Nanobody designs against Peptoniphilus coxii chorismate mutase

The target was chorismate mutase from Peptoniphilus coxii, possibly a single domain of this enzyme of aromatic amino acid biosynthesis.

Target sequence: MERLRMEIDAIDDDVIRLLEKRFALSRAIGEEKKKEKREVKDGKRETFILEKIEKLAPEYNGEIALLYARLFELSRGLQA

Starting nanobody (VHH): QVQLVESGGGVVQAGGSLRLSCAASGSISRIYAAAWYRQAPGNVRRLVAAIGRSPSSTNYEDSVRGRFTISRDNAENTVSLQMNSLKPEDTAIYYCNVLYLDSSDGLWYQSWGQGTQVTVSS

In silico complex, binder last:
Amino acid sequence: MERLRMEIDAIDDDVIRLLEKRFALSRAIGEEKKKEKREVKDGKRETFILEKIEKLAPEYNGEIALLYARLFELSRGLQA
Amino acid sequence: QVQLVESGGGVVQAGGSLRLSCAASGSISRIYAAAWYRQAPGNVRRLVAAIGRSPSSTNYEDSVRGRFTISRDNAENTVSLQMNSLKPEDTAIYYCNVLYLDSSDGLWYQSWGQGTQVTVSS
Repeated sequence: MERLRMEIDAIDDDVIRLLEKRFALSRAIGEEKKKEKREVKDGKRETFILEKIEKLAPEYNGEIALLYARLFELSRGLQA
Repeated sequence: QVQLVESGGGVVQAGGSLRLSCAASGSISRIYAAAWYRQAPGNVRRLVAAIGRSPSSTNYEDSVRGRFTISRDNAENTVSLQMNSLKPEDTAIYYCNVLYLDSSDGLWYQSWGQGTQVTVSS
């Protein structure tokens, strides 16, 4: 139990740092779209990510996709 | 707009069965993934079952594995939870949660149903 929890803690450190970076990039992409007067919405990009999740996560693609749905919502907010 | 309508809840004796259904309606194009959650009184909402892109990509909470089956019907945009061998501890409000493509704007959204009560009496 303790060993498995330590392994999850290490993974969570990485996930948190990657999410911080991902949100920063989402904000930067939103600023570039404003300069170019592009739409914030990018359904083709979201579909591409969901297809990647299916390929990379054969066992947990459902759970990961549901998590990414929240990331899509938050990312759209940062880009607006 | 997409609306999720849950049905199939109710009161059942221990050992009985119920089938929950979650029908998506409105500007829905397709479903990627779905899940059923439940919330017992005084507890947090917990994942019961999830289904991914493939109908065979399913996962279950340990306490329901072998008794509950999540399924989806892509033609009807419906997600179901077959609940067999019900126990009093399965008593909870059950919620569906669906990730879908909205045909009106081409974006992916996650929505929740309003919940349906399941009560299992001993």

The site covered helical residues from G43 to R76 and the intervening loop of P58, E59 and Y60. Numbering ran sequentially along each chain, without an antibody scheme. All structures and binding outcomes were computed, and none was checked by experiment. Each design was made by swapping nanobody residues in the incumbent, the best design so far, and was compared with it.

Design 1. With A33F (CDR1), R53K (CDR2) and W108F (CDR3), predicted affinity fell sharply, and no reliable pose emerged. At the start, A33 had rested against target G62 and L66, and R53 against E54. W108 had lain against target E46, L50 and F72 and hydrogen-bonded to T47. Crowding at 33 or loss of the indole could have been responsible.

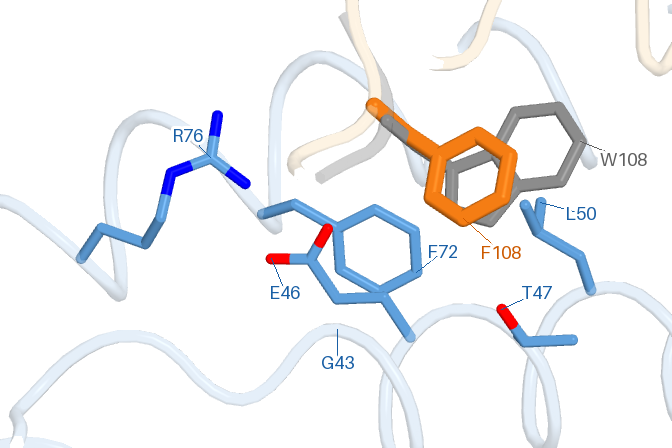
W108F with target E46, T47, L50 and F72, showing the old side chain in gray, the new one in orange and the target in blue. In every panel, a dashed line is a polar contact in that particular model; only those that persist from model to model count as bonds in the text.

Design 2. The CDR3 swaps D105T, L107S and Q110Y gave weaker predicted binding and an uncertain pose. D105 had only grazed target K41, but L107 had leaned on K41 and R76, and Q110 had hydrogen-bonded to the L66 backbone. Serine offered less packing surface, and tyrosine may have been too bulky to replace that glutamine.

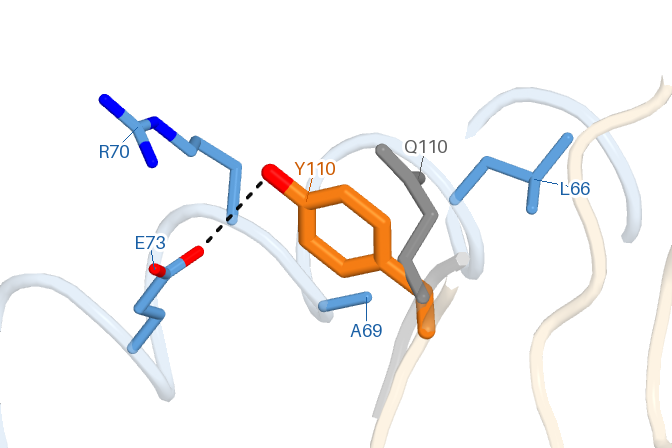
Q110Y with target L66, A69 and R70.

Design 3. R53N and N59R in CDR2, with L99K in CDR3, sent computed binding far down, leaving no dependable pose. L99 had sat against target L50, A65 and A69, a nonpolar patch where a lysine charge would probably be costly. Blame was not separable, since R53's contact with target E54 and N59's hydrogen bonds to E59 and E63 were also at stake.

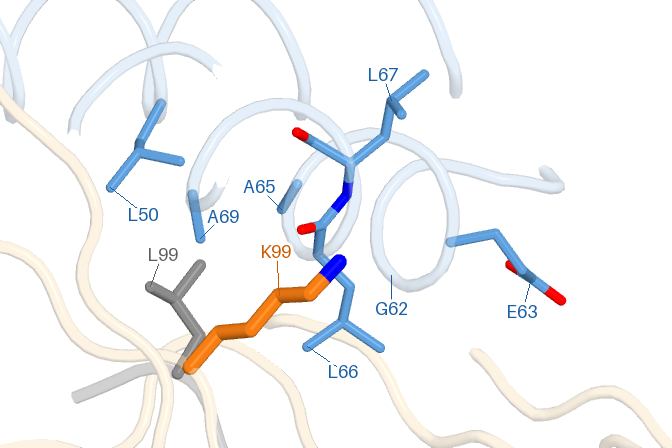
L99K, laid onto the earlier pose, with target L50, A65 and A69.

Design 4. Y32Q (CDR1), G52N (CDR2) and G106L (CDR3) left predicted affinity about level. Q32 gave up the tyrosine's hydrogen bonds to the target backbone and its contact with A65, but still touched L50 and bonded to E54. N52 added hydrogen bonds to target N61 as R53 lost one, while L106 stayed marginal near G43. Gains and losses may have cancelled.

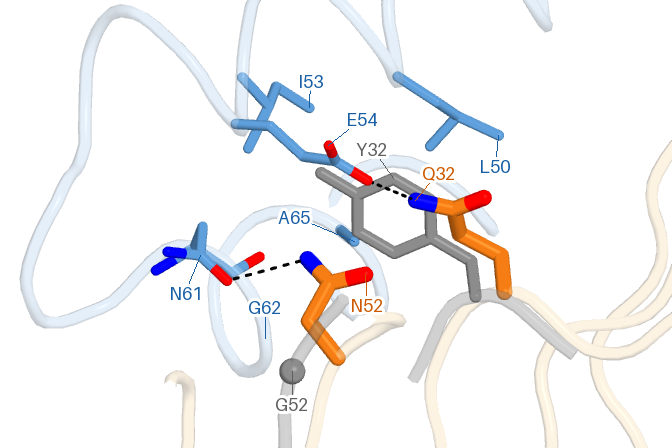
Y32Q and G52N with target L50, E54, N61 and G62.

Design 5. Predicted binding was much weaker with A33F, L107G and Q110E, and the complex could not be modelled confidently. Glycine removed the side chain that had met target K41 and R76, and glutamate replaced the amide bonded to L66. As in design 1, phenylalanine may have crowded target G62 and L66.

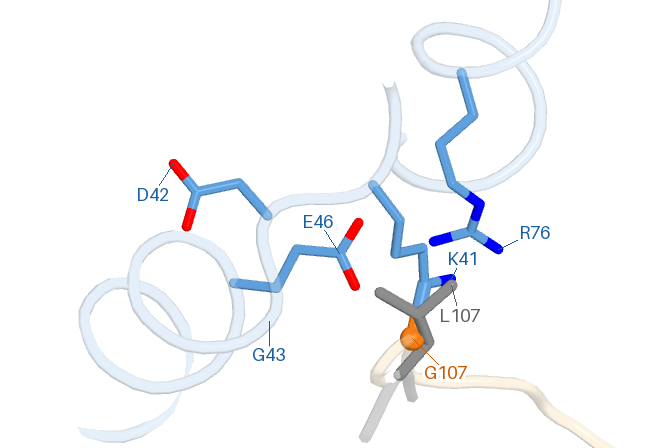
L107G with target K41 and R76.

Design 6. W108R alone was predicted to be harmful, and it left the pose unresolved. Arginine could in principle pair with target E46, but it apparently could not replace the broad ring against L50 and F72. The starting nanobody remained the incumbent.

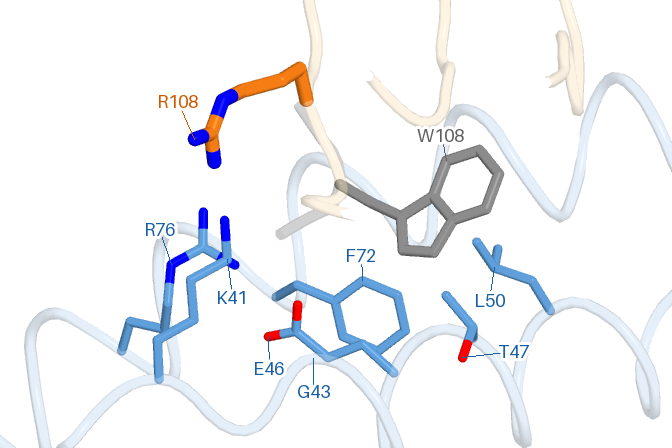
W108R with target E46, L50 and F72.

Design 7. Predicted affinity rose with Y109L in CDR3, and this design became the incumbent. Both tyrosine and leucine only brushed target R76, so the contacts did not explain the gain.

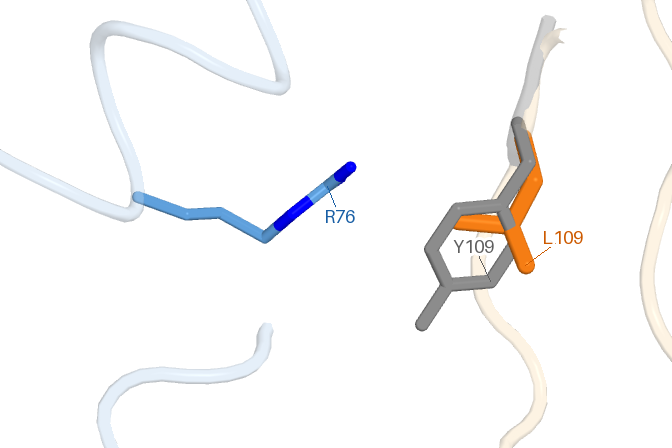
Y109L with target R76.

Design 8. With N59H, Q110E and the reversion L109Y, computed binding went up, and all three were carried forward. H59 kept the hydrogen bond to target E63 but left Y60, and Y109 made no lasting contact. E110 traded the bond to the L66 backbone for a salt bridge with target R70. The pose shifted: Y32 released its backbone bonds and A65 to hydrogen-bond with target E51, which also formed a salt bridge with CDR1's R30. Better charge pairing may have helped, although Q110E had also been part of design 5.

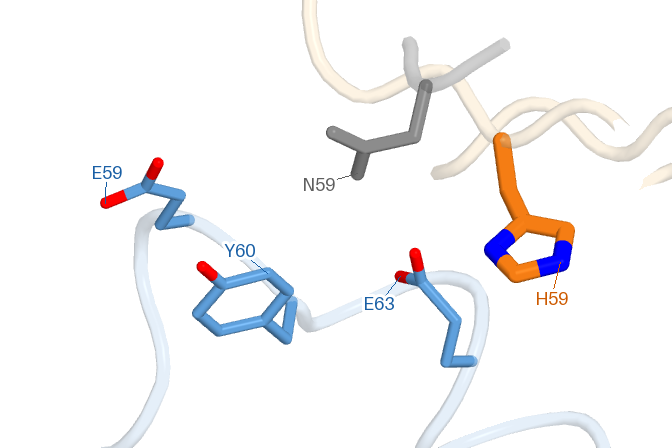
N59H with target E59, Y60 and E63.

Design 9. G52T and S54R in CDR2, with L107I, lowered predicted affinity greatly. I107 preserved the leucine's contacts, now with target G43 and K44. T52 pressed on G62, and R54 hardly reached P58 and N61. Meanwhile, R53 lost its links to target E51 and N61, and S57 its bond to the E59 backbone, suggesting that added bulk had unseated CDR2.

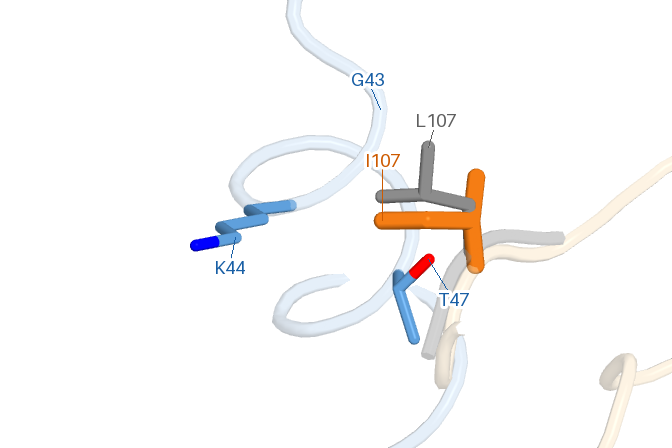
L107I with target G43 and K44.

Design 10. R53F was predicted to be harmless but brought no gain. Arginine's salt bridges to target E51 and E54 gave way to ring packing against I53, E54 and N61, and the backbone hydrogen bond to N61 survived. R30 picked up E54 and S57 bonded to N61, though A33 lost its contacts. The charge at 53 therefore seemed dispensable.

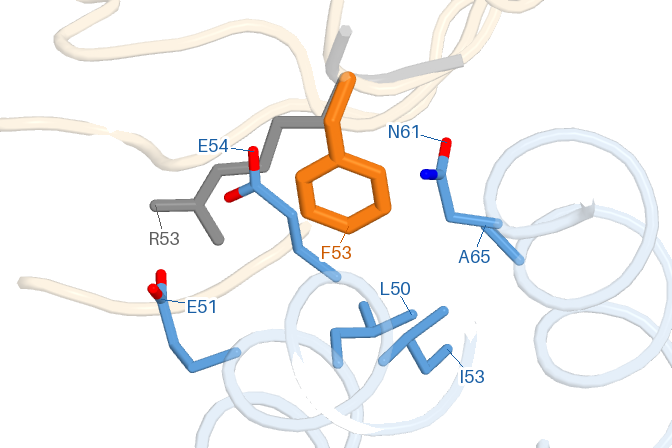
R53F with target E51, I53, E54 and N61.

Design 11. Computed binding dropped steeply with A33T, R53H and S57K. T33 still touched target G62 and L66, but H53 had a hydrogen bond to E54 in place of the salt bridges. In CDR2, K57 merely lay against target E59, whose backbone the serine had bonded. The pose moved and both R30 and Y32 lost their bonds to E51, a plausible part of the cost.

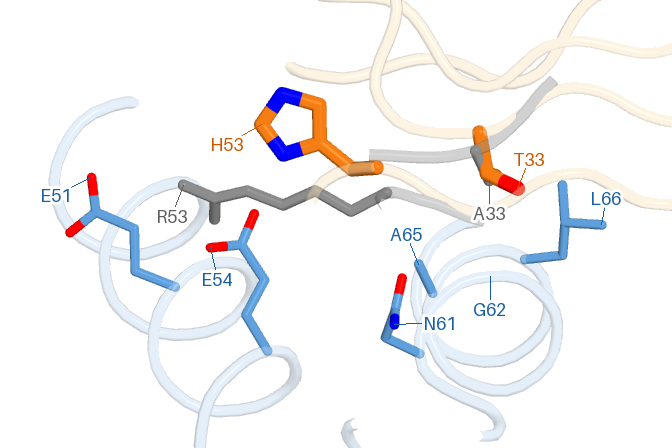
R53H and A33T with target E51, E54, G62 and L66.

Design 12. R53M, H59Y and G106A gave stronger predicted binding and a new incumbent. M53 packed against target I53, E54 and N61, as phenylalanine had. Y59 lay against E63 without the histidine's hydrogen bond, and A106 only skimmed T47. R30 now bridged both target E51 and E54, while S57 added bonds to N61 and the G62 backbone. A closer CDR2 fit was a possible cause, but no swap was tested alone.

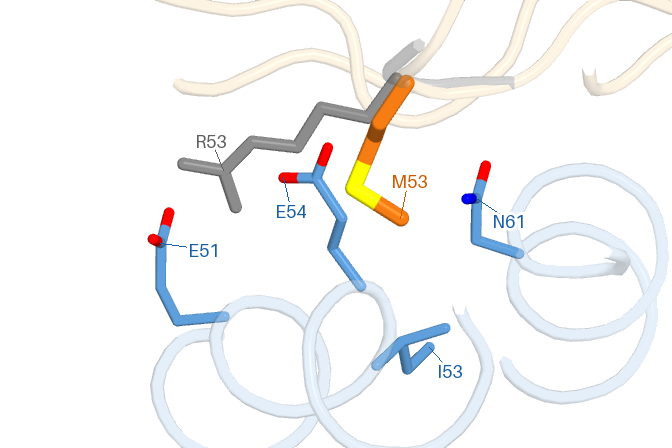
R53M with target E51, I53, E54 and N61.

Design 13. S57N made no real difference to predicted affinity. Asparagine kept the hydrogen bonds to target N61 and the E59 backbone, and exchanged the G62 backbone for that of P58. One small polar residue seemed to stand in for another.

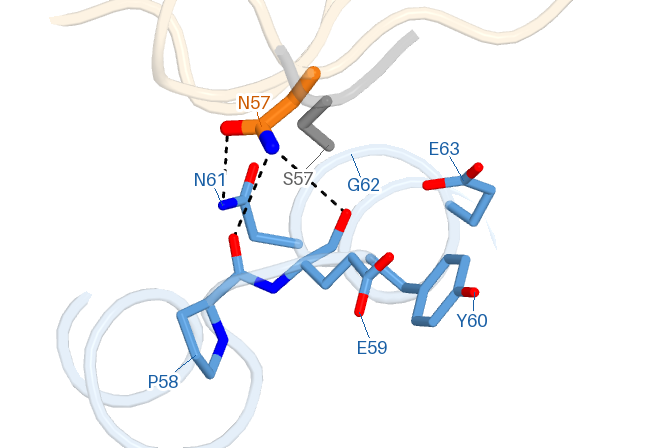
S57N with target P58, E59, N61 and G62.

Design 14. Computed binding also held steady with S57I. Isoleucine gave up the serine's hydrogen bonds and packed on target E59 and N61, while nanobody A35 gained contact with L66. Packing apparently compensated, and S57 stayed in the incumbent.

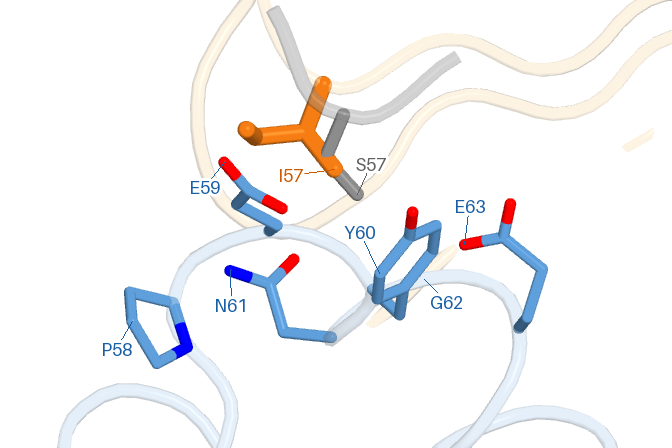
S57I with target E59, N61 and G62.

Design 15. R30F, Y59N and L101I (CDR3) were together predicted to be very harmful. F30 made no stable contact, so the salt bridges to target E51 and E54 vanished, and Y32 lost its bond to E51 too. N59 regained a hydrogen bond to E63, and I101 remained peripheral near T47. Loss of the charge pairs seemed the likeliest cause.

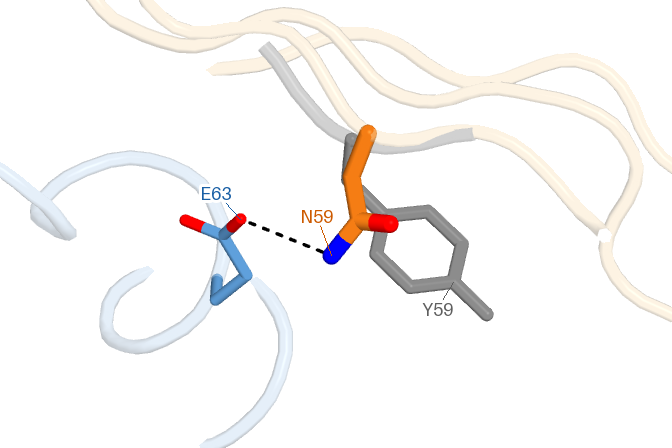
Y59N with target E63.

Design 16. Predicted affinity fell a long way with A33G, S57T and Y59D. G33 no longer met target G62 and L66, and T57 slipped to faint contact with the loop. D59 put a negative charge beside target E63, where repulsion probably compounded those losses.

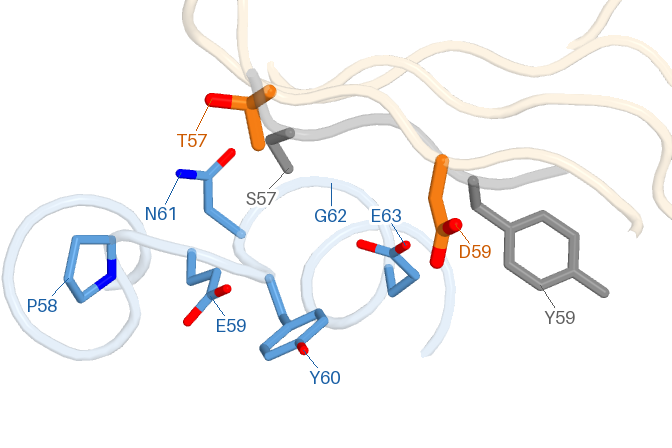
S57T and Y59D with target E59, N61 and E63.

Design 17. R30G, M53K and W108F made predicted binding far weaker, with no trustworthy pose. Glycine could not pair with target E51 and E54, and lysine put a charge where methionine had met I53. Phenylalanine lacked the indole NH and some of the surface that W108 had presented to target E46, T47, L50, A69 and F72. Any of these could have mattered.

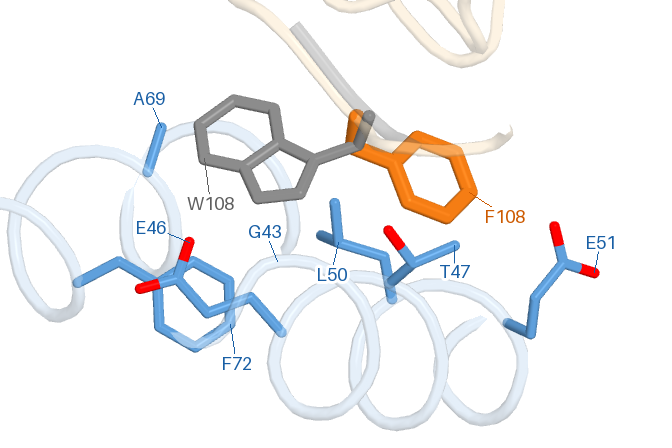
W108F, laid onto the earlier pose, with target E46, T47, L50 and F72.

Design 18. With L107W, computed binding went down. The tryptophan kept target G43 but exchanged K44 for K41, and neighboring W108 lost its packing on T47. The larger ring may have disturbed how W108 was seated.

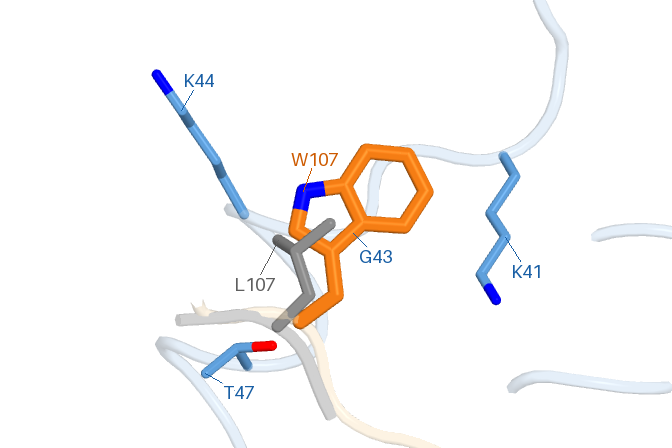
L107W with target K41, G43, K44 and T47.

Design 12 was the best overall, differing from the start by R53M, N59Y, G106A and Q110E. Its predicted binding was far stronger than the starting nanobody's, and its modelled interface was moderately confident.

Final sequence: QVQLVESGGGVVQAGGSLRLSCAASGSISRIYAAAWYRQAPGNVRRLVAAIGMSPSSTYYEDSVRGRFTISRDNAENTVSLQMNSLKPEDTAIYYCNVLYLDSSDALWYESWGQGTQVTVSS

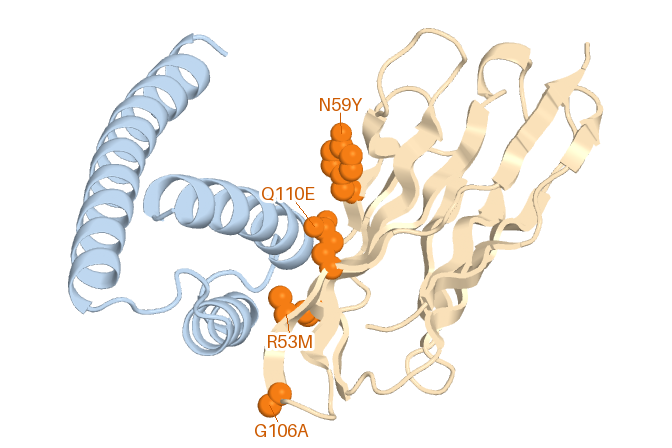
The final complex, with the target in pale blue, the nanobody in pale orange and side chains that differ from the start as orange spheres.

The predictions favored a nonpolar center: W108 against target L50 and F72, L99 against A65, L66 and A69, and a small alanine at 33 against G62 and L66. Around it they favored complementary charges, with R30 facing target E51 and E54, supported by Y32, and E110 facing R70. In CDR2 they favored methionine at 53 near target I53 and tyrosine at 59 against E63, while 57 accepted serine, asparagine or isoleucine.

The clearest swaps to avoid, each predicted to be harmful alone, were arginine at 108 and tryptophan in place of L107. More tentatively, because they came with other swaps, the predictions disfavored removing R30, resizing A33, putting a charge at 99 and placing an acid at 59 beside target E63.